# Mutations in a minibinder for dihydrofolate reductase

The target is dihydrofolate reductase from Verrucomicrobiota.

Target sequence: MSRLTAIVAMTPDRVIGRNGDLPWHLPEDLAFFKRTTSGHTIVMGRKTYESIGRPLPKRRNIVLTRDTAWSAPGVEVIHAPEDLESIPGLGEQVFIIGGAEIYAAFLGHLDELLVSWVFENYPGDTRFPEFEERFSQPELIETHEAFEVRRYLKPTAL

Starting binder sequence: MTPEEELEQAIREFLQYADWAIRHQEERRKNGLNESGRLTNWPQFTLGEMGEAIIEAYEKVKAQ

Predicted starting complex, target first:
């Protein structure tokens, strides 16, 4: 079974968007996203896909949508998080890349969460759900001038 | 596909996508489609990725 990892950047108040955009620009975070997800399967919502406008290169692109008639070239479509279990060849790791509805849909399924914590607060209308009680204490894995990356793992039930 | 055909395809895809991104920039801005905390112009990121594919294809042509 593939490890399900959400990858997300947020403010201290968990803001992940405002009017579908962001007030910050973090090139080192984009570089982290690129090297972390390249060569792997990614899952996104339809809104995120439409903001990109095509499949991201060098990745297997999956879109989660309730619209059973929706399709796009070069994209595999699922309608529920559980549908991933029926897809062969996902590899060792699958990344959930957003948006907010997709993060919420996958939250109870995640094995891992990679959070880029943006140091500065920004106002916003879209937030990542409260999550820290679901995971072990995070590991700091990168520190940059404007943000740091922390890795959260789902504890194994004993 | 030959290295030359791969290079031509990579360039064509880059140009087609860049044209799309320019023509639809205002619609994408108004619709506000990044709810992942990734503070990116997704087309800028995507063009960077596609540019690497062009470079890779060009290096194969040179290696012949």
């Amino acid at each position: 079974m593939s490890r399900l990892t959400a990858i997300v950047a947020m403010t201290p108040d968990r803001v992940i968007g405002r009017n579908g955009d962001l007030p910050w620009h973090l090139p080192e975070d984009l570089a982290f996203f690129k090297r972390t997800t390249s060569g792997h399967t990614i899952v996104m919502g339809r809104k995120t896909y439409e903001s990109i406008g095509r499949p991201l290169p060098k990745r297997r692109n999956i879109v989660l949508t309730r619209d059973t008639a929706w399709s796009a070239p070069g994209v595999e479509v699922i309608h529920a998080p559980e549908d991933l279990e029926s897809i062969p060849g996902l590899g060792e790791q699958v990344f959930i890349i957003g948006g907010a509805e997709i993060y919420a849909a996958f939250l109870g399924h995640l094995d891992e969460l990679l959070v880029s914590w943006v140091f500065e607060n920004y106002p916003g209308d879209t937030r990542f759900p409260e999550f820290e009680e679901r995971f072990s204490q995070p590991e700091l894995i990168e520190t940059h001038e404007a943000f740091e990356v922390r890795r959260y793992l789902k504890p194994t039930a004993l | 596909m030959t290295p030359e055909e791969e290079l031509e395809q990579a360039i064509r895809e880059f140009l087609q996508y860049a044209d799309w991104a320019i023509r639809h920039q205002e619609e994408r801005r108004k619709n506000g489609l990044n709810e992942s905390g990734r503070l990116t112009n997704w087309p800028q990121f995507t063009l960077g990725e596609m540019g690497e594919a062009i470079i890779e294809a060009y290096e194969k042509v040179k290696a012949q």

All structures and effects on binding described here come from computation, not experiment.

The first trial changes E to A at position 49, in the binder's second helix, and is expected to reduce affinity. The glutamate forms salt bridges with target K34 and R59 and lies against K34 and P57. Alanine keeps only the P57 contact, which suggests that the charge pairing matters. The starting design remains the baseline.

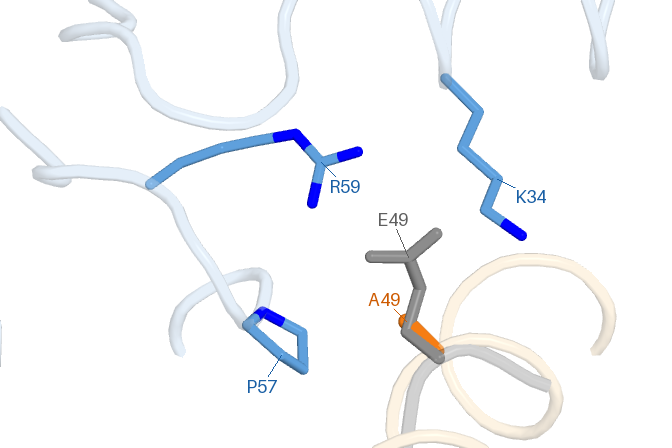
E to A at position 49, with the old side chain gray, the new one orange, and target K34, P57 and R59 blue. Throughout, dashed lines are the polar contacts of just the one model drawn; a bond that most other predictions lack is treated as absent in the text.

The second trial combines G to Y at position 32, F to M at position 45 and E to K at position 52. A large reduction in affinity is expected. In the baseline, loop residue G32 grazes target N19, while in the second helix F45 rests on target F33, K34 and L56, and E52 pairs with K34. The variant cannot be placed reliably on the target. Charge repulsion and lost aromatic packing are plausible causes, but no mutation can be singled out.

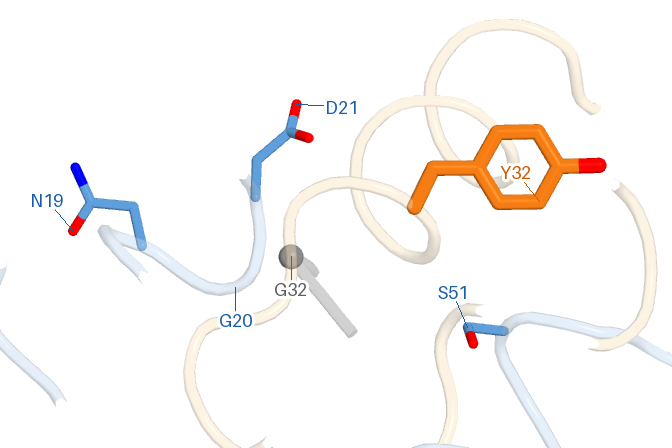
G to Y at position 32, with the variant laid onto the earlier pose beside target N19, G20, D21 and S51.

Changing F to W at position 45 is expected to reduce affinity. Tryptophan retains the contacts with target F33, K34 and L56 and reaches L30 as well, but binder E49 loses its salt bridge to K34. The larger ring may disturb its neighbor at a cost that outweighs the extra packing.

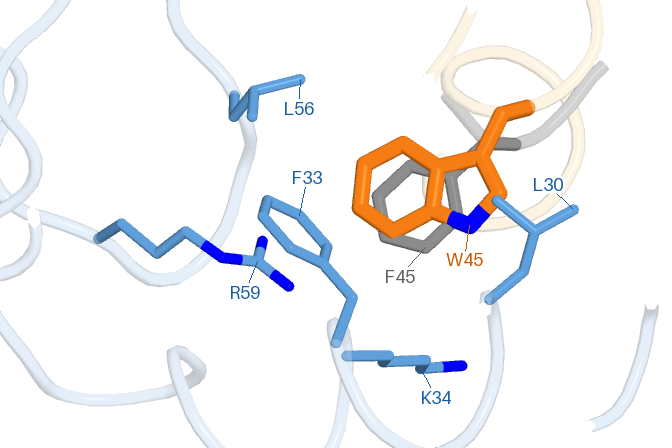
F to W at position 45, with target L30, F33, K34, L56 and R59.

In the first helix, W to H at position 20 is expected to reduce affinity. Tryptophan covers target I52 and G53, whereas histidine reaches only G53. New contacts elsewhere, including hydrogen bonds from binder H24 and R38 to the target backbone, apparently do not repay the loss of the broad hydrophobic ring.

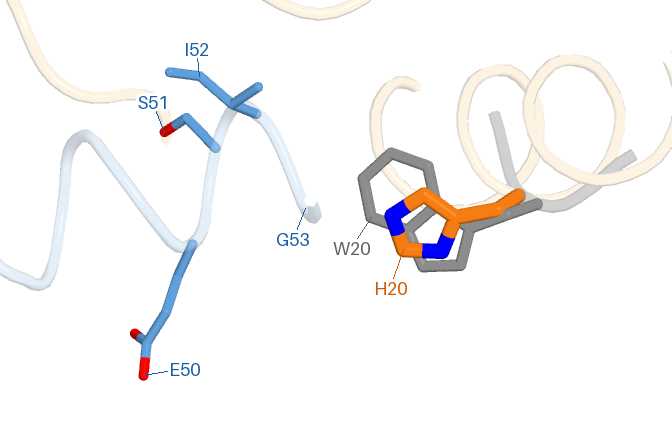
W to H at position 20, with target E50, S51, I52 and G53.

The next trial, L to V at position 39 in the loop, is expected to leave affinity about the same. Leucine lies against target L22 and H25, while the shorter valine only brushes L22, so this packing seems to contribute little. The baseline keeps leucine.

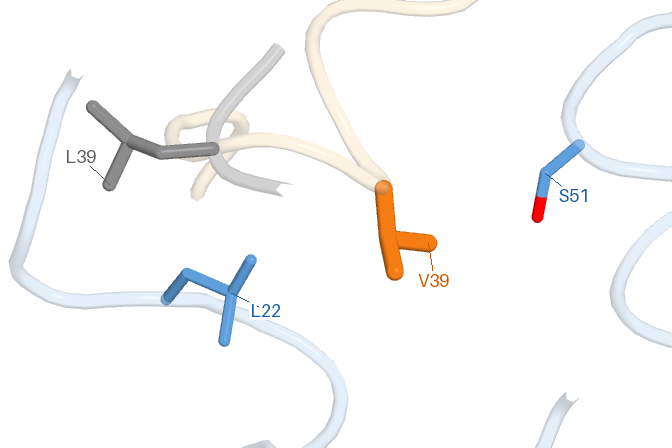
L to V at position 39, with the old binder laid onto the new pose near target L22 and S51.

Together, E to T at position 35, S to L at position 36 and T to Y at position 46 are expected to reduce affinity sharply. Loop residues E35 and S36 hydrogen-bond to target A100 and Y103, respectively, whereas their replacements merely skim D21 and P23. In the second helix, Y46 extends threonine's contact with target R54 to I52, L56 and P57, but binder M50 loses R54. Either the lost loop contacts or the bulkier helix residue could be responsible.

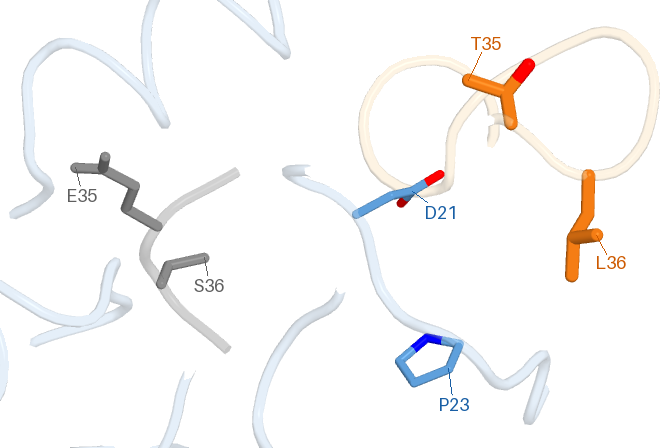
S to L at position 36 and E to T at position 35, with the old binder laid onto the new pose near target D21 and P23.

Changing H to R at position 24, in the first helix, is expected to enhance affinity. Histidine has no lasting target contact, but the longer arginine reaches target S51, and the binder shifts. Binder R28 and N41 gain hydrogen bonds to the target's N19 backbone and D21, respectively, and binder L33 settles against N19. Meanwhile, binder R38 gives up its salt bridge with target D29 and its packing against V8 and F33. The benefit may come from this whole rearrangement. The variant becomes the baseline.

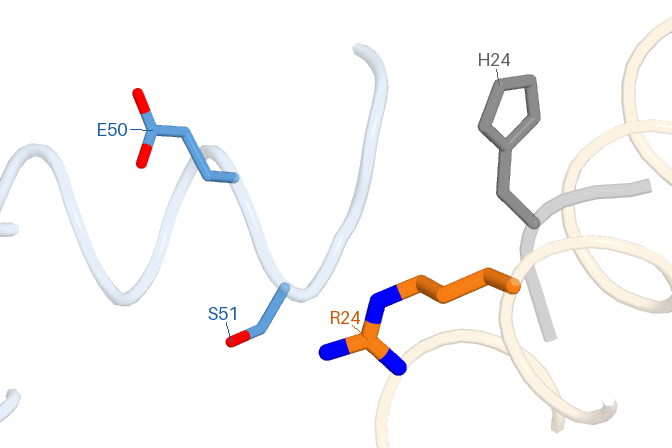
H to R at position 24, with target E50 and S51.

With E to D at position 49, affinity is expected to fall. Aspartate preserves the salt bridge to target R59 and the contact with P57 but lets go of K34. The charge is unchanged, so glutamate's extra methylene probably supplies the reach to engage both basic residues.

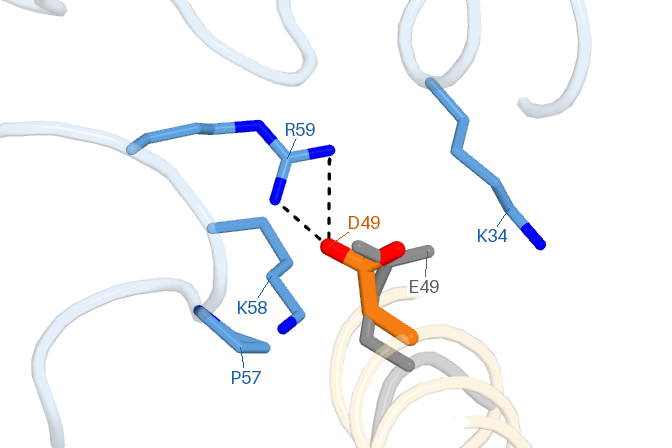
E to D at position 49, with target K34, P57, K58 and R59.

The mutation E to Q at position 49 is also expected to reduce affinity. Glutamine touches and hydrogen-bonds to target K34, but the salt bridges and the P57 contact disappear, and the pose shifts. Taken with alanine and aspartate, this suggests that the site needs both length and negative charge.

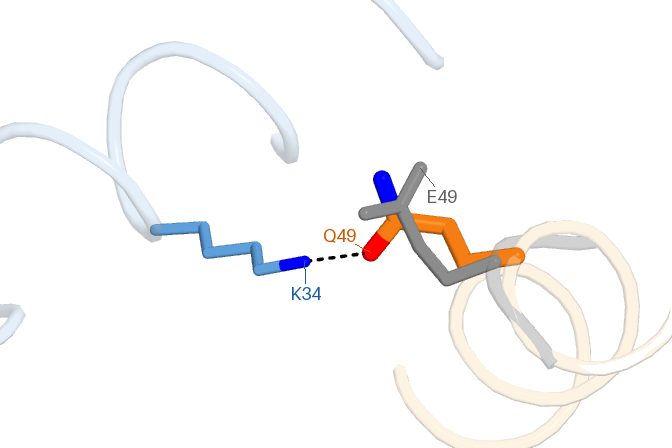
E to Q at position 49, with the old binder laid onto the new pose beside target K34.

For M to I at position 50, in the second helix, essentially no change in affinity is expected. Both side chains lie against target R54, and binder T46 gains a contact with target L56. Either medium-sized hydrophobic residue seems adequate, and methionine stays.

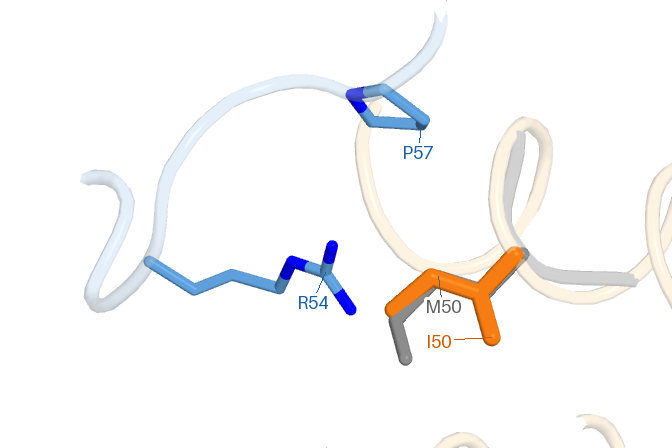
M to I at position 50, with target R54 and P57.

Changing R to Y at position 28, in the first helix, is expected to reduce affinity. Arginine donates a hydrogen bond to the backbone of target N19. Tyrosine hardly meets that residue, and binder L33 loses its contact there too. A rigid ring is probably less able than a long, flexible donor to follow this target loop.

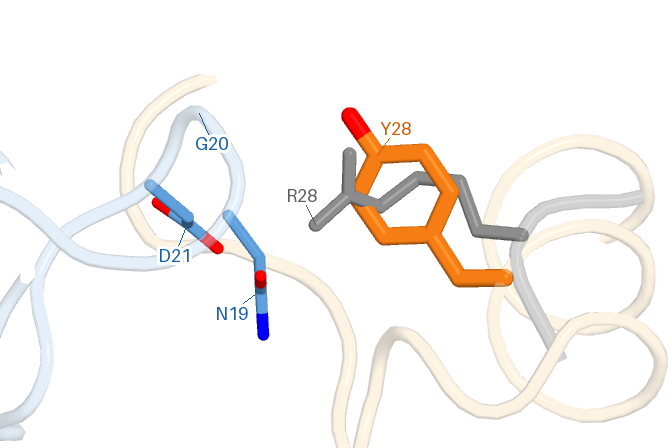
R to Y at position 28, with target N19, G20 and D21.

In the second helix, W to H at position 42 is expected to reduce affinity greatly. Tryptophan sits among target F33, T48, S51, I52, L56 and I97, a largely hydrophobic pocket. The smaller, more polar histidine contacts only target L30. The binder moves, and although its R28 gains a salt bridge with target D21, the earlier hydrogen bonds of R28 and N41 are lost. Tryptophan thus appears to anchor the pose.

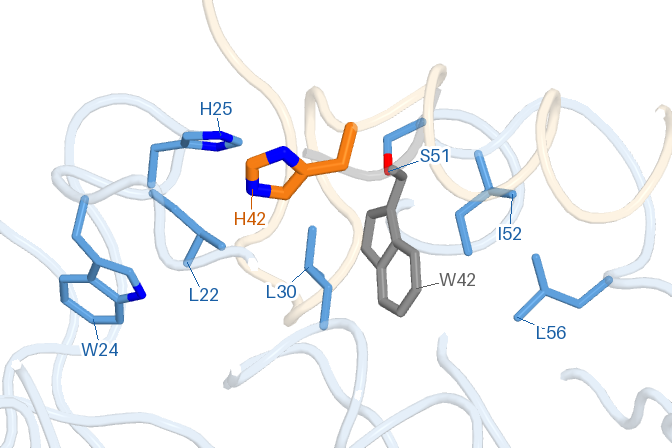
W to H at position 42, with target L22, W24, H25, L30, S51, I52 and L56.

Farther along that helix, A to L at position 53 is expected to enhance affinity. Alanine makes no persistent contact, whereas leucine reaches target P57. The proline ring offers a nonpolar surface, and covering it likely explains the gain. Leucine joins R24 in the baseline.

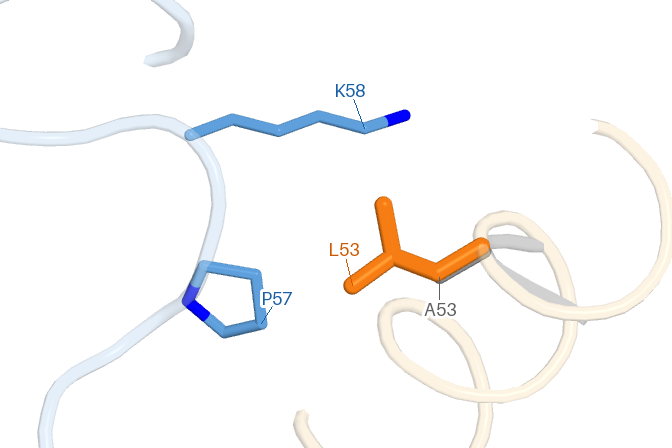
A to L at position 53, with target P57 and K58.

The next trial combines Q to E at position 25, T to S at position 40 and N to S at position 41, and is expected to enhance affinity. Position 25, in the first helix, has no stable target contact before or after. In the loop, S40 hydrogen-bonds to target D21, which threonine only rested against. At the start of the second helix, S41 keeps the backbone hydrogen bond to D21 and adds one from its side chain, retaining target L22 but losing L30. Small hydroxyl donors plausibly suit the aspartate, though no mutation is tested alone. All three enter the baseline.

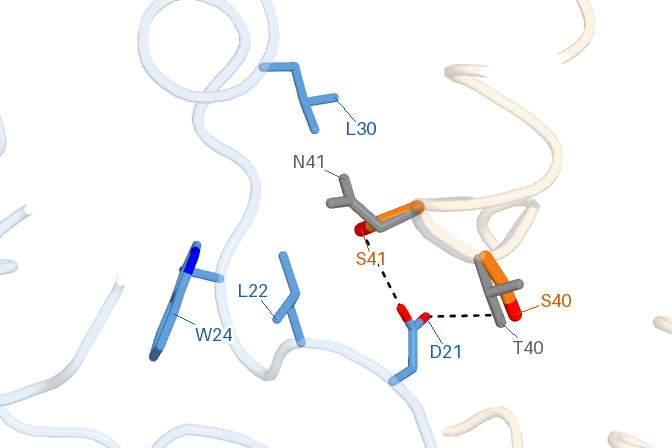
N to S at position 41 and T to S at position 40, with target D21, L22, W24 and L30.

When R to A at position 28, S to D at position 40 and P to A at position 43 are combined, reduced affinity is expected. A28 loses the hydrogen bond to target N19, D40 puts a negative charge beside target D21, and A43, in the second helix, loses proline's faint contact with target S51. Binder L33 and R38 also release target N19 and H25, respectively. Repulsion and lost hydrogen bonds are likely contributors, but their shares cannot be separated.

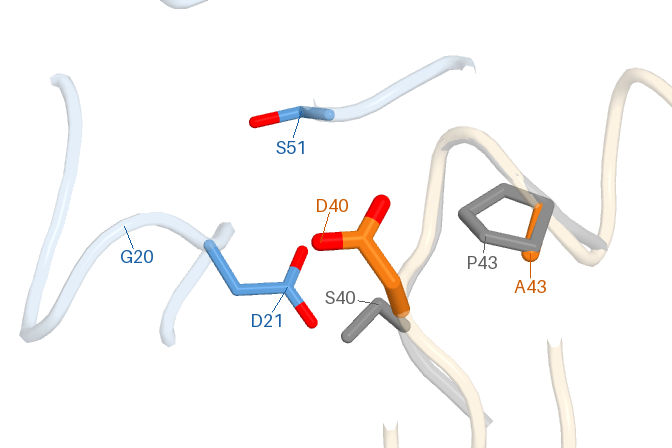
S to D at position 40 and P to A at position 43, with target G20, D21 and S51.

Changing M to W at position 50 is expected to reduce affinity severely. Methionine lies along target R54, but the tryptophan variant yields no dependable pose, so contacts cannot explain the result. Since isoleucine is tolerated, the indole may simply be too bulky.

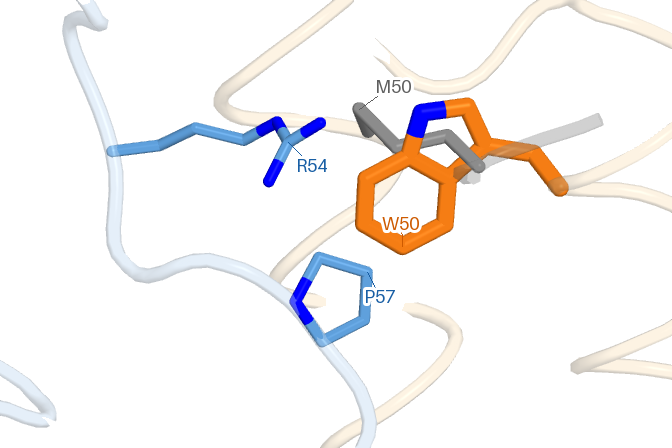
M to W at position 50, with target R54 and P57.

The best design carries R24, E25, S40, S41 and L53. Its interface is confidently modelled, and its predicted affinity is far better than that of the starting binder.

Final binder sequence: MTPEEELEQAIREFLQYADWAIRREEERRKNGLNESGRLSSWPQFTLGEMGELIIEAYEKVKAQ

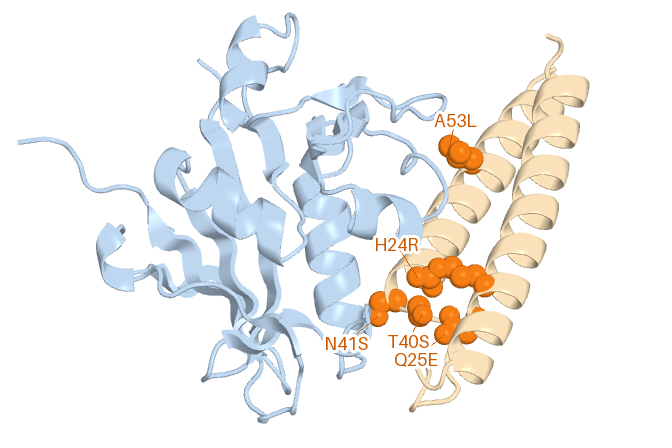
The final complex, with the target pale blue, the binder pale orange and the side chains that differ from the start as orange spheres.

Against this target, the predictions favor a hydrophobic core of binder W42 in the pocket around target F33, I52 and I97, binder F45 against target F33 and L56, and binder W20 over target I52 and G53. Beside it, they favor glutamate at position 49 to bridge target K34 and R59, leucine at 53 to cover target P57, and a medium-sized hydrophobic residue at 50. Toward the target's polar residues, they favor arginines at binder positions 24 and 28 and, less certainly, serines at 40 and 41 facing target D21. They argue against histidine at 20 or 42, tryptophan at 45 or 50, tyrosine at 28, a shorter or neutral residue at 49 and, probably, negative charge next to target D21.